The site on this target, a DUF1905 domain-containing protein from an Actinomycetota bacterium, posed a problem of mixed chemistry. Aromatic and aliphatic side chains on its strands and loops needed covering, while the charged groups and backbone atoms around them needed polar partners or water.

Target sequence: MPYEFKTKGELFEWRGPAPFYFVKVDPKTSALIKQRSRALSYGWGVLHVNGEISGIKFETALIPKDETYYFPIKNAVRQTLDLQLDDEVRIEFNLGKGIA

Starting binder, an 80-residue minibinder: GEEEEERDEWMKRLIKLMKELKAAVDELVERPDSPELREKVEKLFSEMVKLLSEVFPDWIDPEKEMENFRKYVDRKIAER

Predicted starting complex, target first:
Amino acid sequence: MPYEFKTKGELFEWRGPAPFYFVKVDPKTSALIKQRSRALSYGWGVLHVNGEISGIKFETALIPKDETYYFPIKNAVRQTLDLQLDDEVRIEFNLGKGIA
Amino acid sequence: GEEEEERDEWMKRLIKLMKELKAAVDELVERPDSPELREKVEKLFSEMVKLLSEVFPDWIDPEKEMENFRKYVDRKIAER
């Protein structure tokens, strides 16, 4: 099944109580997600996604932040693909069936 | 490392809660007069907000998010 959304961005680390690794969703894709998520939810909130990076499939949730979504890169995926900070990561994904 | 494995397990927990919350909202929409289902839905949402706040303590306003969620639930019921 084809993916409805694509984004790309540089991998970065964010350290709250513990580290997360993110890609910021580009503004055009973020706007498309917000439009589509109105059918799934009322607006703000985390969004369930099914995604793929370089042939590796995964399930995660987008986190709203800074007028866009931060796309978490699971550590298992990051380690399998040997992704490094500041690498450009290209992600294909669909919205999943989480809260809406 | 151990921190990283915890984040992956945290994400699995979040996704499970999101799916459970979706199912509970669907049930409540079918039986909107059930106080038990409304209590279940709000408890699951509170658990999700708590889980998010453990990792993102400054990104979310729990009181505002619960208020917005209640409006969403009421709208879903009205639209059924």
């Amino acid at each position: 099944m084809p993916y409805e959304f694509k984004t790309k961005g540089e991998l970065f680390e964010w350290r709250g109580p513990a580290p997360f690794y993110f890609v910021k969703v580009d503004p055009k894709t973020s706007a498309l997600i917000k439009q589509r998520s109105r059918a799934l939810s009322y607006g703000w909130g985390v969004l369930h996604v099914n995604g793929e990076i370089s042939g590796i499939k995964f399930e995660t949730a987008l986190i709203p932040k800074d007028e866009t979504y931060y796309f978490p890169i699971k550590n298992a995926v990051r380690q399998t693909l040997d992704l490094q900070l500041d690498d450009e990561v290209r992600i294909e994904f669909n919205l999943g069936k989480g809260i809406a | 490392g151990e921190e990283e494995e915890e984040r992956d397990e945290w994400m699995k927990r979040l996704i499970k809660l999101m799916k459970e919350l979706k199912a509970a909202v669907d049930e409540l929409v079918e039986r909107p007069d059930s106080p038990e289902l409304r209590e279940k839905v709000e408890k699951l949402f509170s658990e999700m907000v708590k889980l998010l706040s453990e990792v993102f303590p400054d990104w979310i306003d729990p009181e505002k998010e619960m208020e917005n969620f209640r409006k969403y639930v009421d709208r879903k019921i009205a639209e059924r």

All structures and changes in binding described here were computed, not measured. The binder's first helix lay along the target, while its second helix, the following loop and its third helix met the region around target Trp14, Tyr42 and Trp44. A script chose the changes and applied them to the running best.

## Variant 1

M11R+I15Y+K19E was predicted to be strongly unfavorable for binding. Binder Met11 had rested on target Thr60, Ala61 and Pro72, Ile15 on target His48, Glu59 and Thr60, and Lys19 had formed a salt bridge with that same Glu59. The variant could not be placed reliably, so its contacts were unknown. Buried charge, added bulk or repulsion between glutamates could each have contributed.

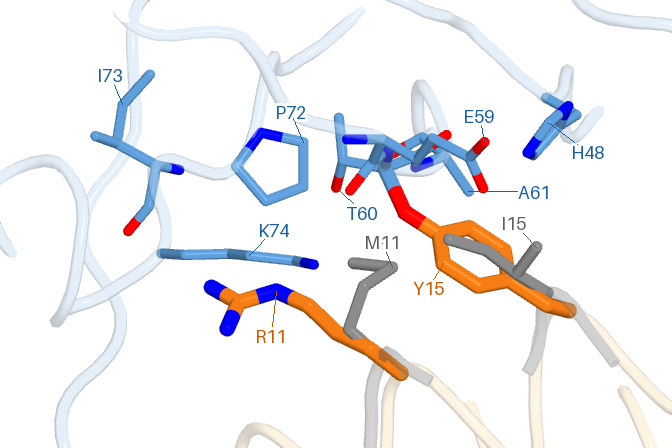
I15Y and M11R near target His48, Glu59, Thr60 and Pro72, with old side chains gray, new ones orange and target residues blue. Dashes in these pictures mark polar contacts in a single prediction; the description keeps to bonds found in a majority of the models.

## Variant 2

The E4H+K19H+E54L variant was expected to bind far less avidly than the running best. Binder His4 lost the glutamate's hydrogen bonds to target Tyr21 and Gln79. The salt bridges from position 4 to target Arg78 and from position 19 to target Glu59 both became hydrogen bonds, while position 54 stayed marginal. Histidine is mostly uncharged, so lost charge pairing was a plausible cause.

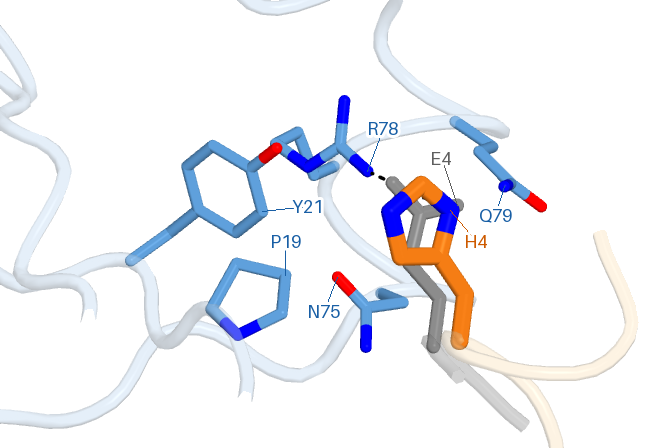
E4H beside target Tyr21, Asn75, Arg78 and Gln79.

## Variant 3

Here I60V kept predicted binding about steady. In the binder's loop, Ile60 had leaned on target Trp44, and the shorter valine made no lasting contact. That touch apparently mattered little. The starting design remained the running best.

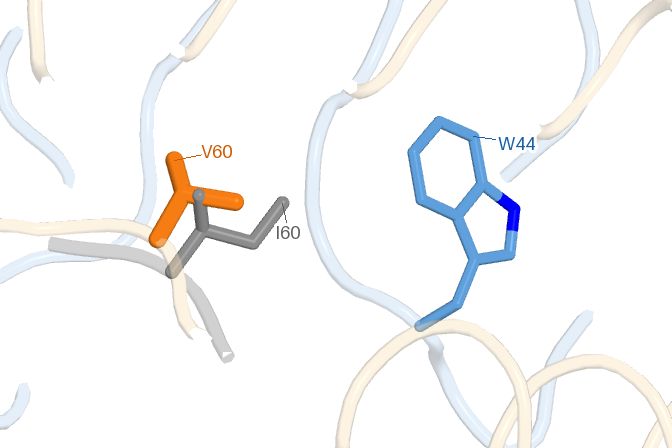
I60V beside target Trp44.

## Variant 4

What M18F did, in the model, was reduce binding. Binder Met18, midway along the first helix, had fitted among target Val46, Leu47, His48, Ala61 and Gly98. Phenylalanine kept only His48. A rigid ring probably could not follow a surface that the flexible methionine could.

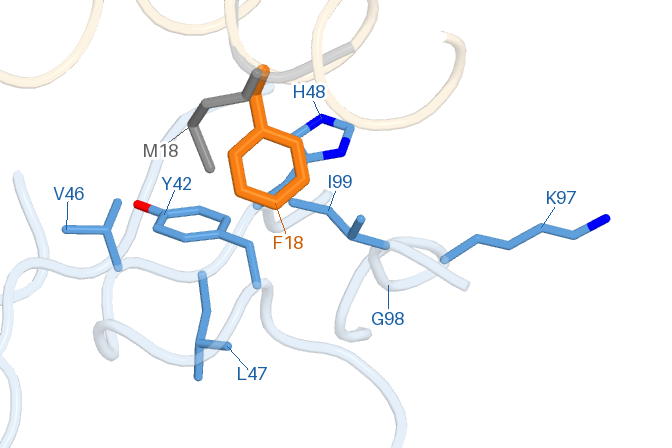
M18F near target Val46, Leu47, His48 and Gly98.

## Variant 5

Variant M18T showed a large loss in predicted affinity. Threonine reached only target Val46 and His48. Binder Leu14 gained contacts nearby, but the salt bridge from binder Glu3 to target Arg15 disappeared. With both a ring and a short polar group faring worse, position 18 seemed to need reach and flexibility together.

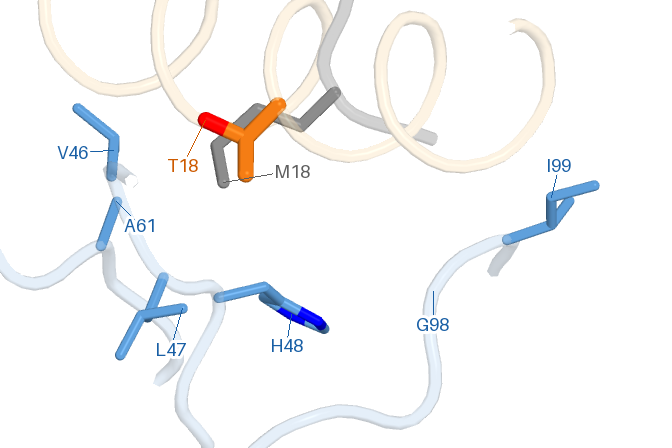
M18T near target Val46, His48, Ala61 and Gly98.

## Variant 6

L52M+F56V+F69I was expected to weaken binding. Binder Phe56 had nestled in the loop against target Trp14, Phe20, Phe22 and Ile63, a cluster that valine only grazed. Position 52 shifted from target Val46 to Trp44 and Ile63, and position 69 remained peripheral. Lost aromatic packing was a reasonable suspect, though not isolated here.

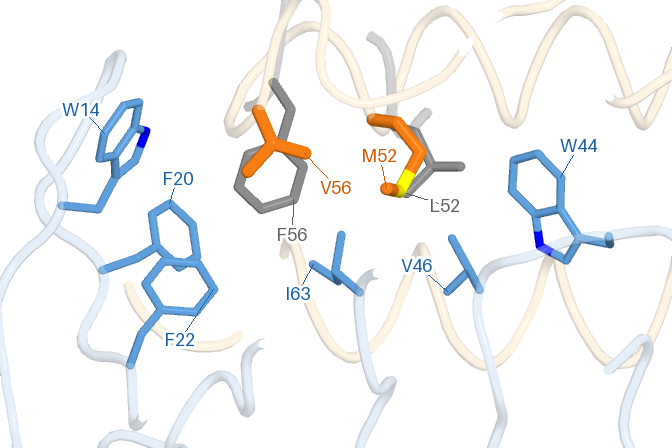
F56V and L52M among target Trp14, Phe20, Phe22, Trp44, Val46 and Ile63.

## Variant 7

Y72K was predicted to be favorable for binding. On the binder's third helix, Tyr72 had lain against target Ser41 and Tyr42. Lysine kept the Tyr42 contact and added hydrogen bonds to the backbone of target Arg38 and Ser41. Its amine likely suited the carbonyls there, where a target helix gave way to a loop. Binder Met18 also gained target Ile99 and Ala100 while losing Ala61. This variant became the running best.

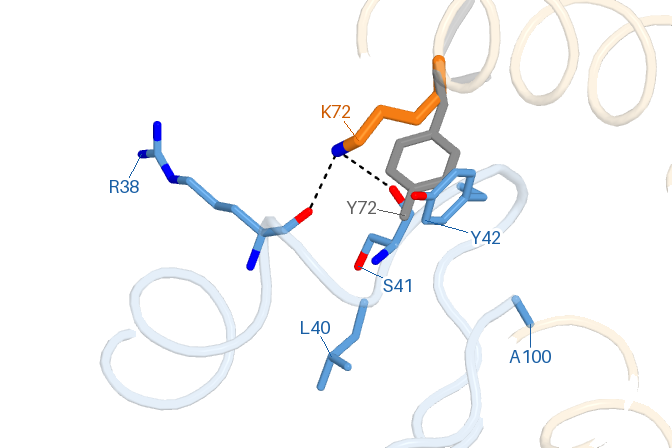
Y72K beside target Arg38, Ser41 and Tyr42.

## Variant 8

The R7V+M11L+I15V variant was predicted to bind more avidly than the running best. Binder Val7 kept the arginine's contacts with target Ala18 and Phe20 and added Pro19. Leu11 held target Pro72, exchanging Thr60 and Ala61 for Lys74, while Val15 kept the isoleucine's partners. Compact nonpolar side chains may have seated the first helix better, but no single change could be credited. All were carried forward with Y72K.

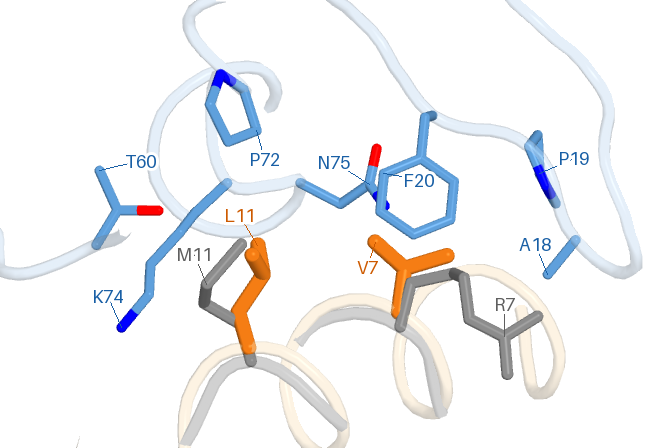
R7V and M11L near target Ala18, Pro19, Phe20, Pro72 and Lys74.

## Variant 9

Here E3Q+L14Y+K72E lowered predicted binding. Binder Gln3 lost the salt bridge to target Arg15, and Glu72 lost the backbone hydrogen bonds to target Arg38 and Ser41, as expected of a carboxylate facing carbonyls. Binder Tyr14 extended beyond target Ala61 to Trp44 and Ile63 and hydrogen-bonded to the Leu62 backbone. Those gains apparently did not offset the losses.

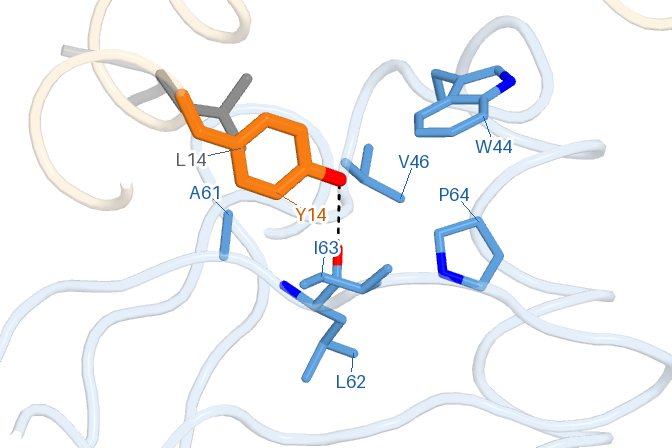
L14Y among target Trp44, Ala61, Leu62 and Ile63.

## Variant 10

What D8N+L52F+E65N did, computationally, was sharply reduce binding. Binder Asp8 had hydrogen-bonded to the backbone of target Asn75 and Ala76, at the start of a helix, where negative charge is often favored. Asparagine lost those bonds. Binder Asn65 likewise lost the glutamate's bond to the target Trp44 backbone, while Phe52 added target Ile63. The missing polar anchors offered a likely explanation.

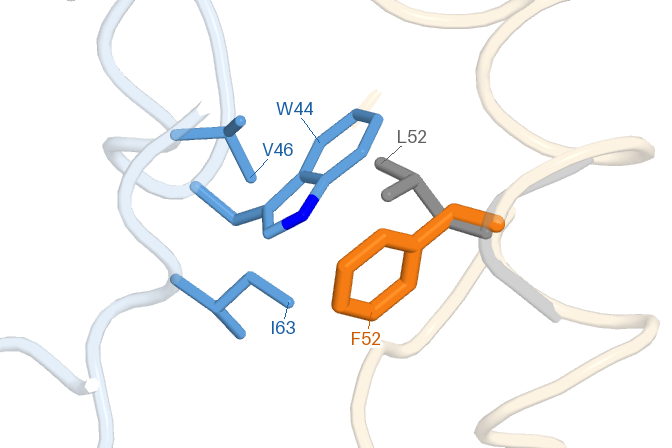
L52F beside target Trp44, Val46 and Ile63.

## Variant 11

Variant V55L+W59Q+K72L gave a loss in predicted affinity. Binder Trp59 had spread over target Trp14, Trp44, Ile63, Lys65 and Tyr70, whereas glutamine only skimmed the surface. Leu72 could not make the lysine's hydrogen bonds. Binder Leu55 traded target Pro17 for Phe22 and Ile63, seemingly too little to compensate.

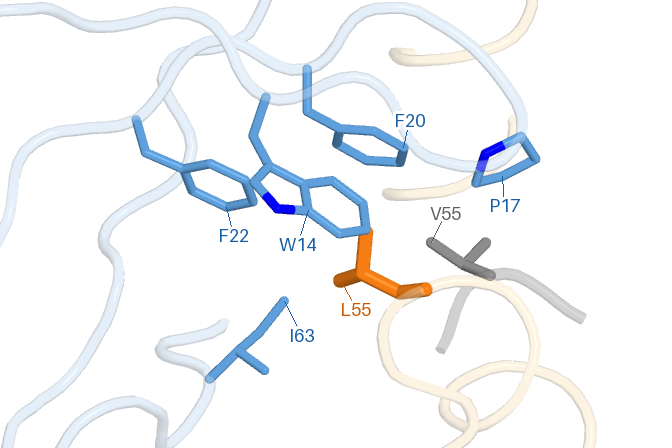
V55L near target Trp14, Pro17, Phe20, Phe22 and Ile63.

## Variant 12

K22A was expected to weaken binding. Alanine still touched target Ile99, as the lysine had, so its own contacts explained little. A helical turn away, however, binder Met18 lost target Gly98 and Ile99, including a backbone hydrogen bond to the latter. The long lysine may have helped hold the target's tail in place.

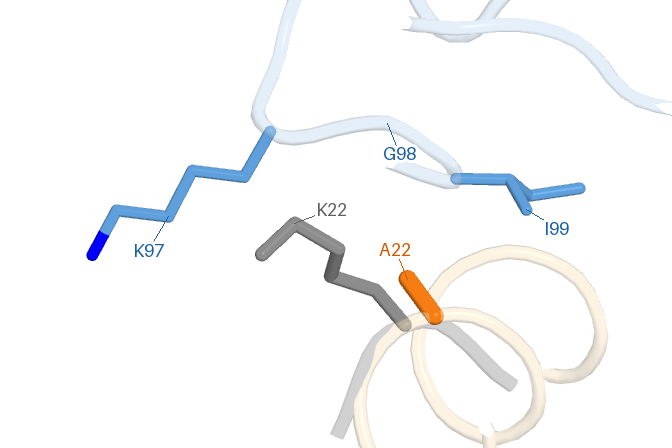
K22A beside target Lys97, Gly98 and Ile99.

## Variant 13

F56L was predicted to be strongly unfavorable for binding. In the running best, binder Phe56 contacted target Trp14, Trp44 and Ile63. Leucine exchanged Trp44 for Phe20, and neighboring binder Val55 lost target Trp14. Hydrophobicity alone appeared insufficient, and the flat ring probably fitted these tryptophans better.

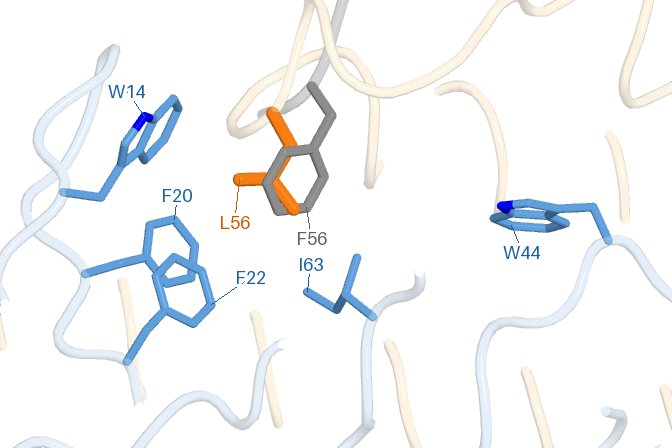
F56L among target Trp14, Phe20, Trp44 and Ile63.

## Variant 14

The V7M variant was expected to bind much less avidly than the running best. Methionine kept target Phe20 but left Ala18 and Pro19 for Tyr21, Pro72 and Ile73. The salt bridges from binder Glu3 to target Arg15 and from binder Glu4 to target Arg78 both vanished. Reaching into this other spot may have displaced the start of the helix.

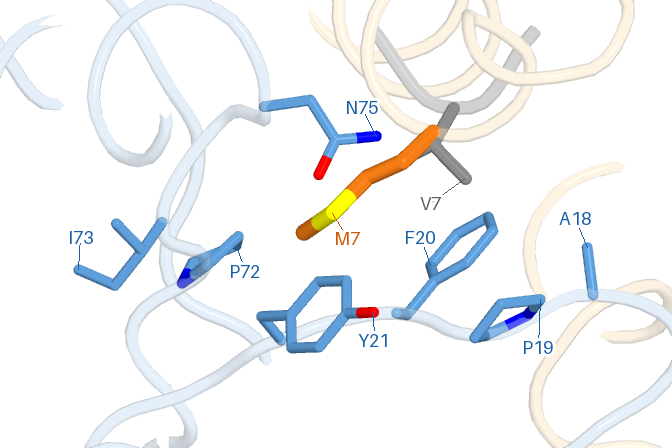
V7M near target Ala18, Pro19, Phe20, Tyr21, Pro72 and Ile73.

## Variant 15

Here V7F greatly lowered predicted binding. The ring moved toward the same target residues as the methionine, plus Lys74, and binder Glu4 again lost its salt bridge to target Arg78. Length alone seemed not to be the cause, since the original arginine had coexisted with that bridge. Nonpolar bulk wedged toward target Tyr21 and Ile73 fitted the evidence better.

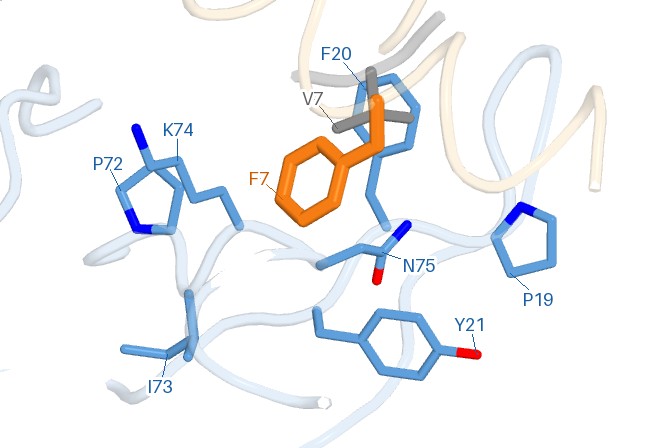
V7F near target Phe20, Tyr21, Pro72, Ile73 and Lys74.

## Variant 16

What E4Y+L11M+K22E did, by prediction, was reduce binding severely. Binder Tyr4 kept target Asn75 and gained Pro19, but gave up the salt bridge to Arg78 and the hydrogen bond to Gln79. Met11 added target Phe20. Glu22 moved from target Ile99 to Lys97, and binder Met18 again lost its backbone bond to Ile99. Both the Arg78 pairing and the hold on the tail could have mattered.

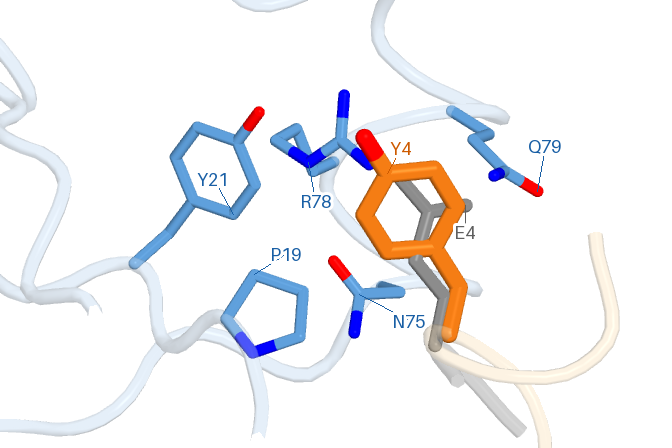
E4Y beside target Pro19, Asn75, Arg78 and Gln79.

## Variant 17

Variant V15I+F56L+K76R showed a large drop in computed affinity. Binder Ile15 kept the valine's partners, and Arg76 touched target Tyr42 without the lysine's hydrogen bond. Leu56 once more traded target Trp44 for Phe20. Because F56L alone had been very costly, it could have accounted for this result.

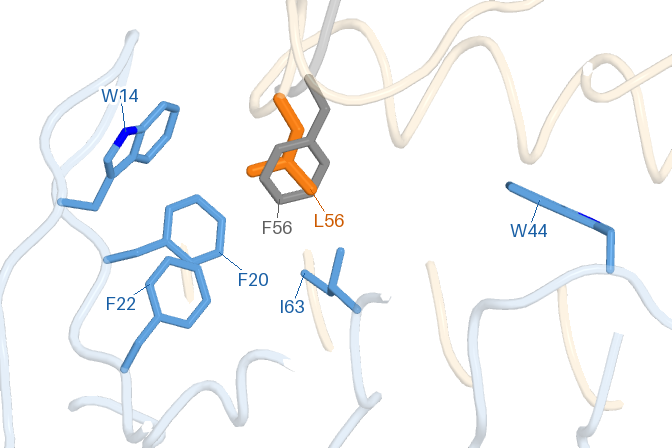
F56L near target Trp14, Phe20, Phe22, Trp44 and Ile63.

## Variant 18

L21N was expected to leave binding about as it was. Asparagine touched target Ile99 just as binder Leu21 had, suggesting that this contact did not depend on a nonpolar side chain. The change was not carried forward.

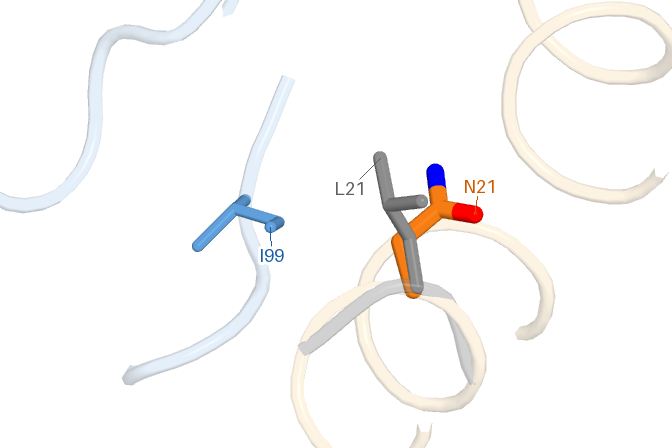
L21N beside target Ile99.

## Variant 19

L52K was predicted to be strongly unfavorable for binding. On the binder's second helix, lysine met target Trp44 and Val46 just as leucine had, but presumably paid for bringing a charge into nonpolar surroundings. Binder Phe69 and Lys72 also lost hydrogen bonds to the backbone of target Tyr42 and Arg38, respectively.

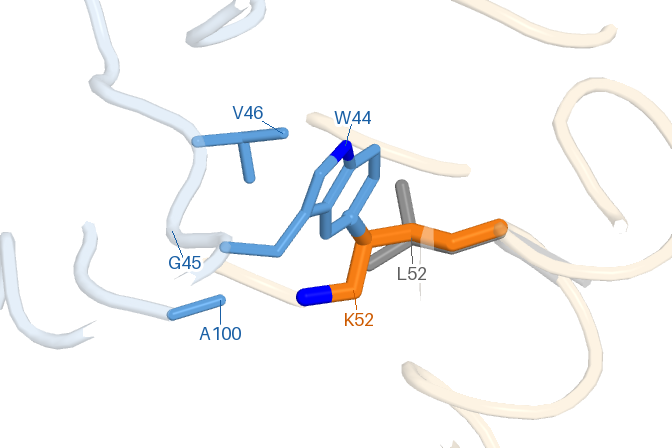
L52K near target Trp44, Gly45 and Val46.

## What the predictions favored

The best design overall was variant 8, which carried R7V+M11L+I15V+Y72K. It was predicted to bind better than the start, with a confidently modelled interface.

Final binder: GEEEEEVDEWLKRLVKLMKELKAAVDELVERPDSPELREKVEKLFSEMVKLLSEVFPDWIDPEKEMENFRKKVDRKIAER

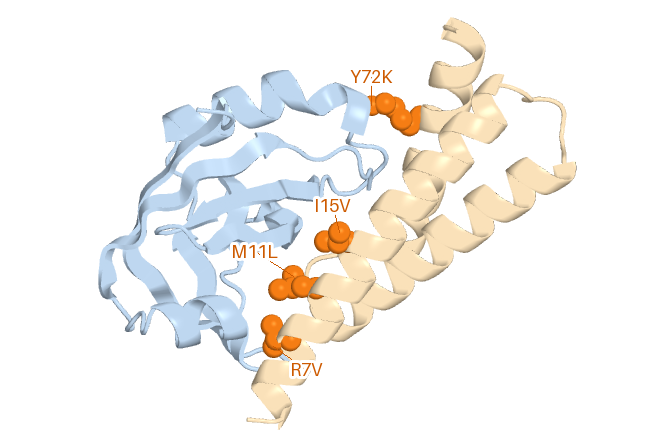
The final complex, with the target pale blue, the binder pale orange and side chains that differ from the start as orange spheres.

The predictions favored closely fitted nonpolar side chains at the core. Single changes supported a flexible Met18 against target Val46, Leu47 and His48, an aromatic Phe56 against target Trp14 and Trp44, and an uncharged Leu52. Binder Val7, Leu11 and Val15 were favored as a set, and the case for Trp59 rested on a combined variant.

Around that core, they favored binder Lys72 donating hydrogen bonds to the target backbone and Lys22 beside the target's tail. On weaker evidence from combined changes, they also favored keeping binder Glu3, Glu4 and Lys19 paired with target Arg15, Arg78 and Glu59, and binder Asp8 and Glu65 bonded to the target backbone.

Binder positions 21 and 60 tolerated the substitutions tried. The predictions argued against large nonpolar groups at position 7, a ring or short polar side chain at 18, alanine at 22, positive charge at 52 and loss of the ring at 56.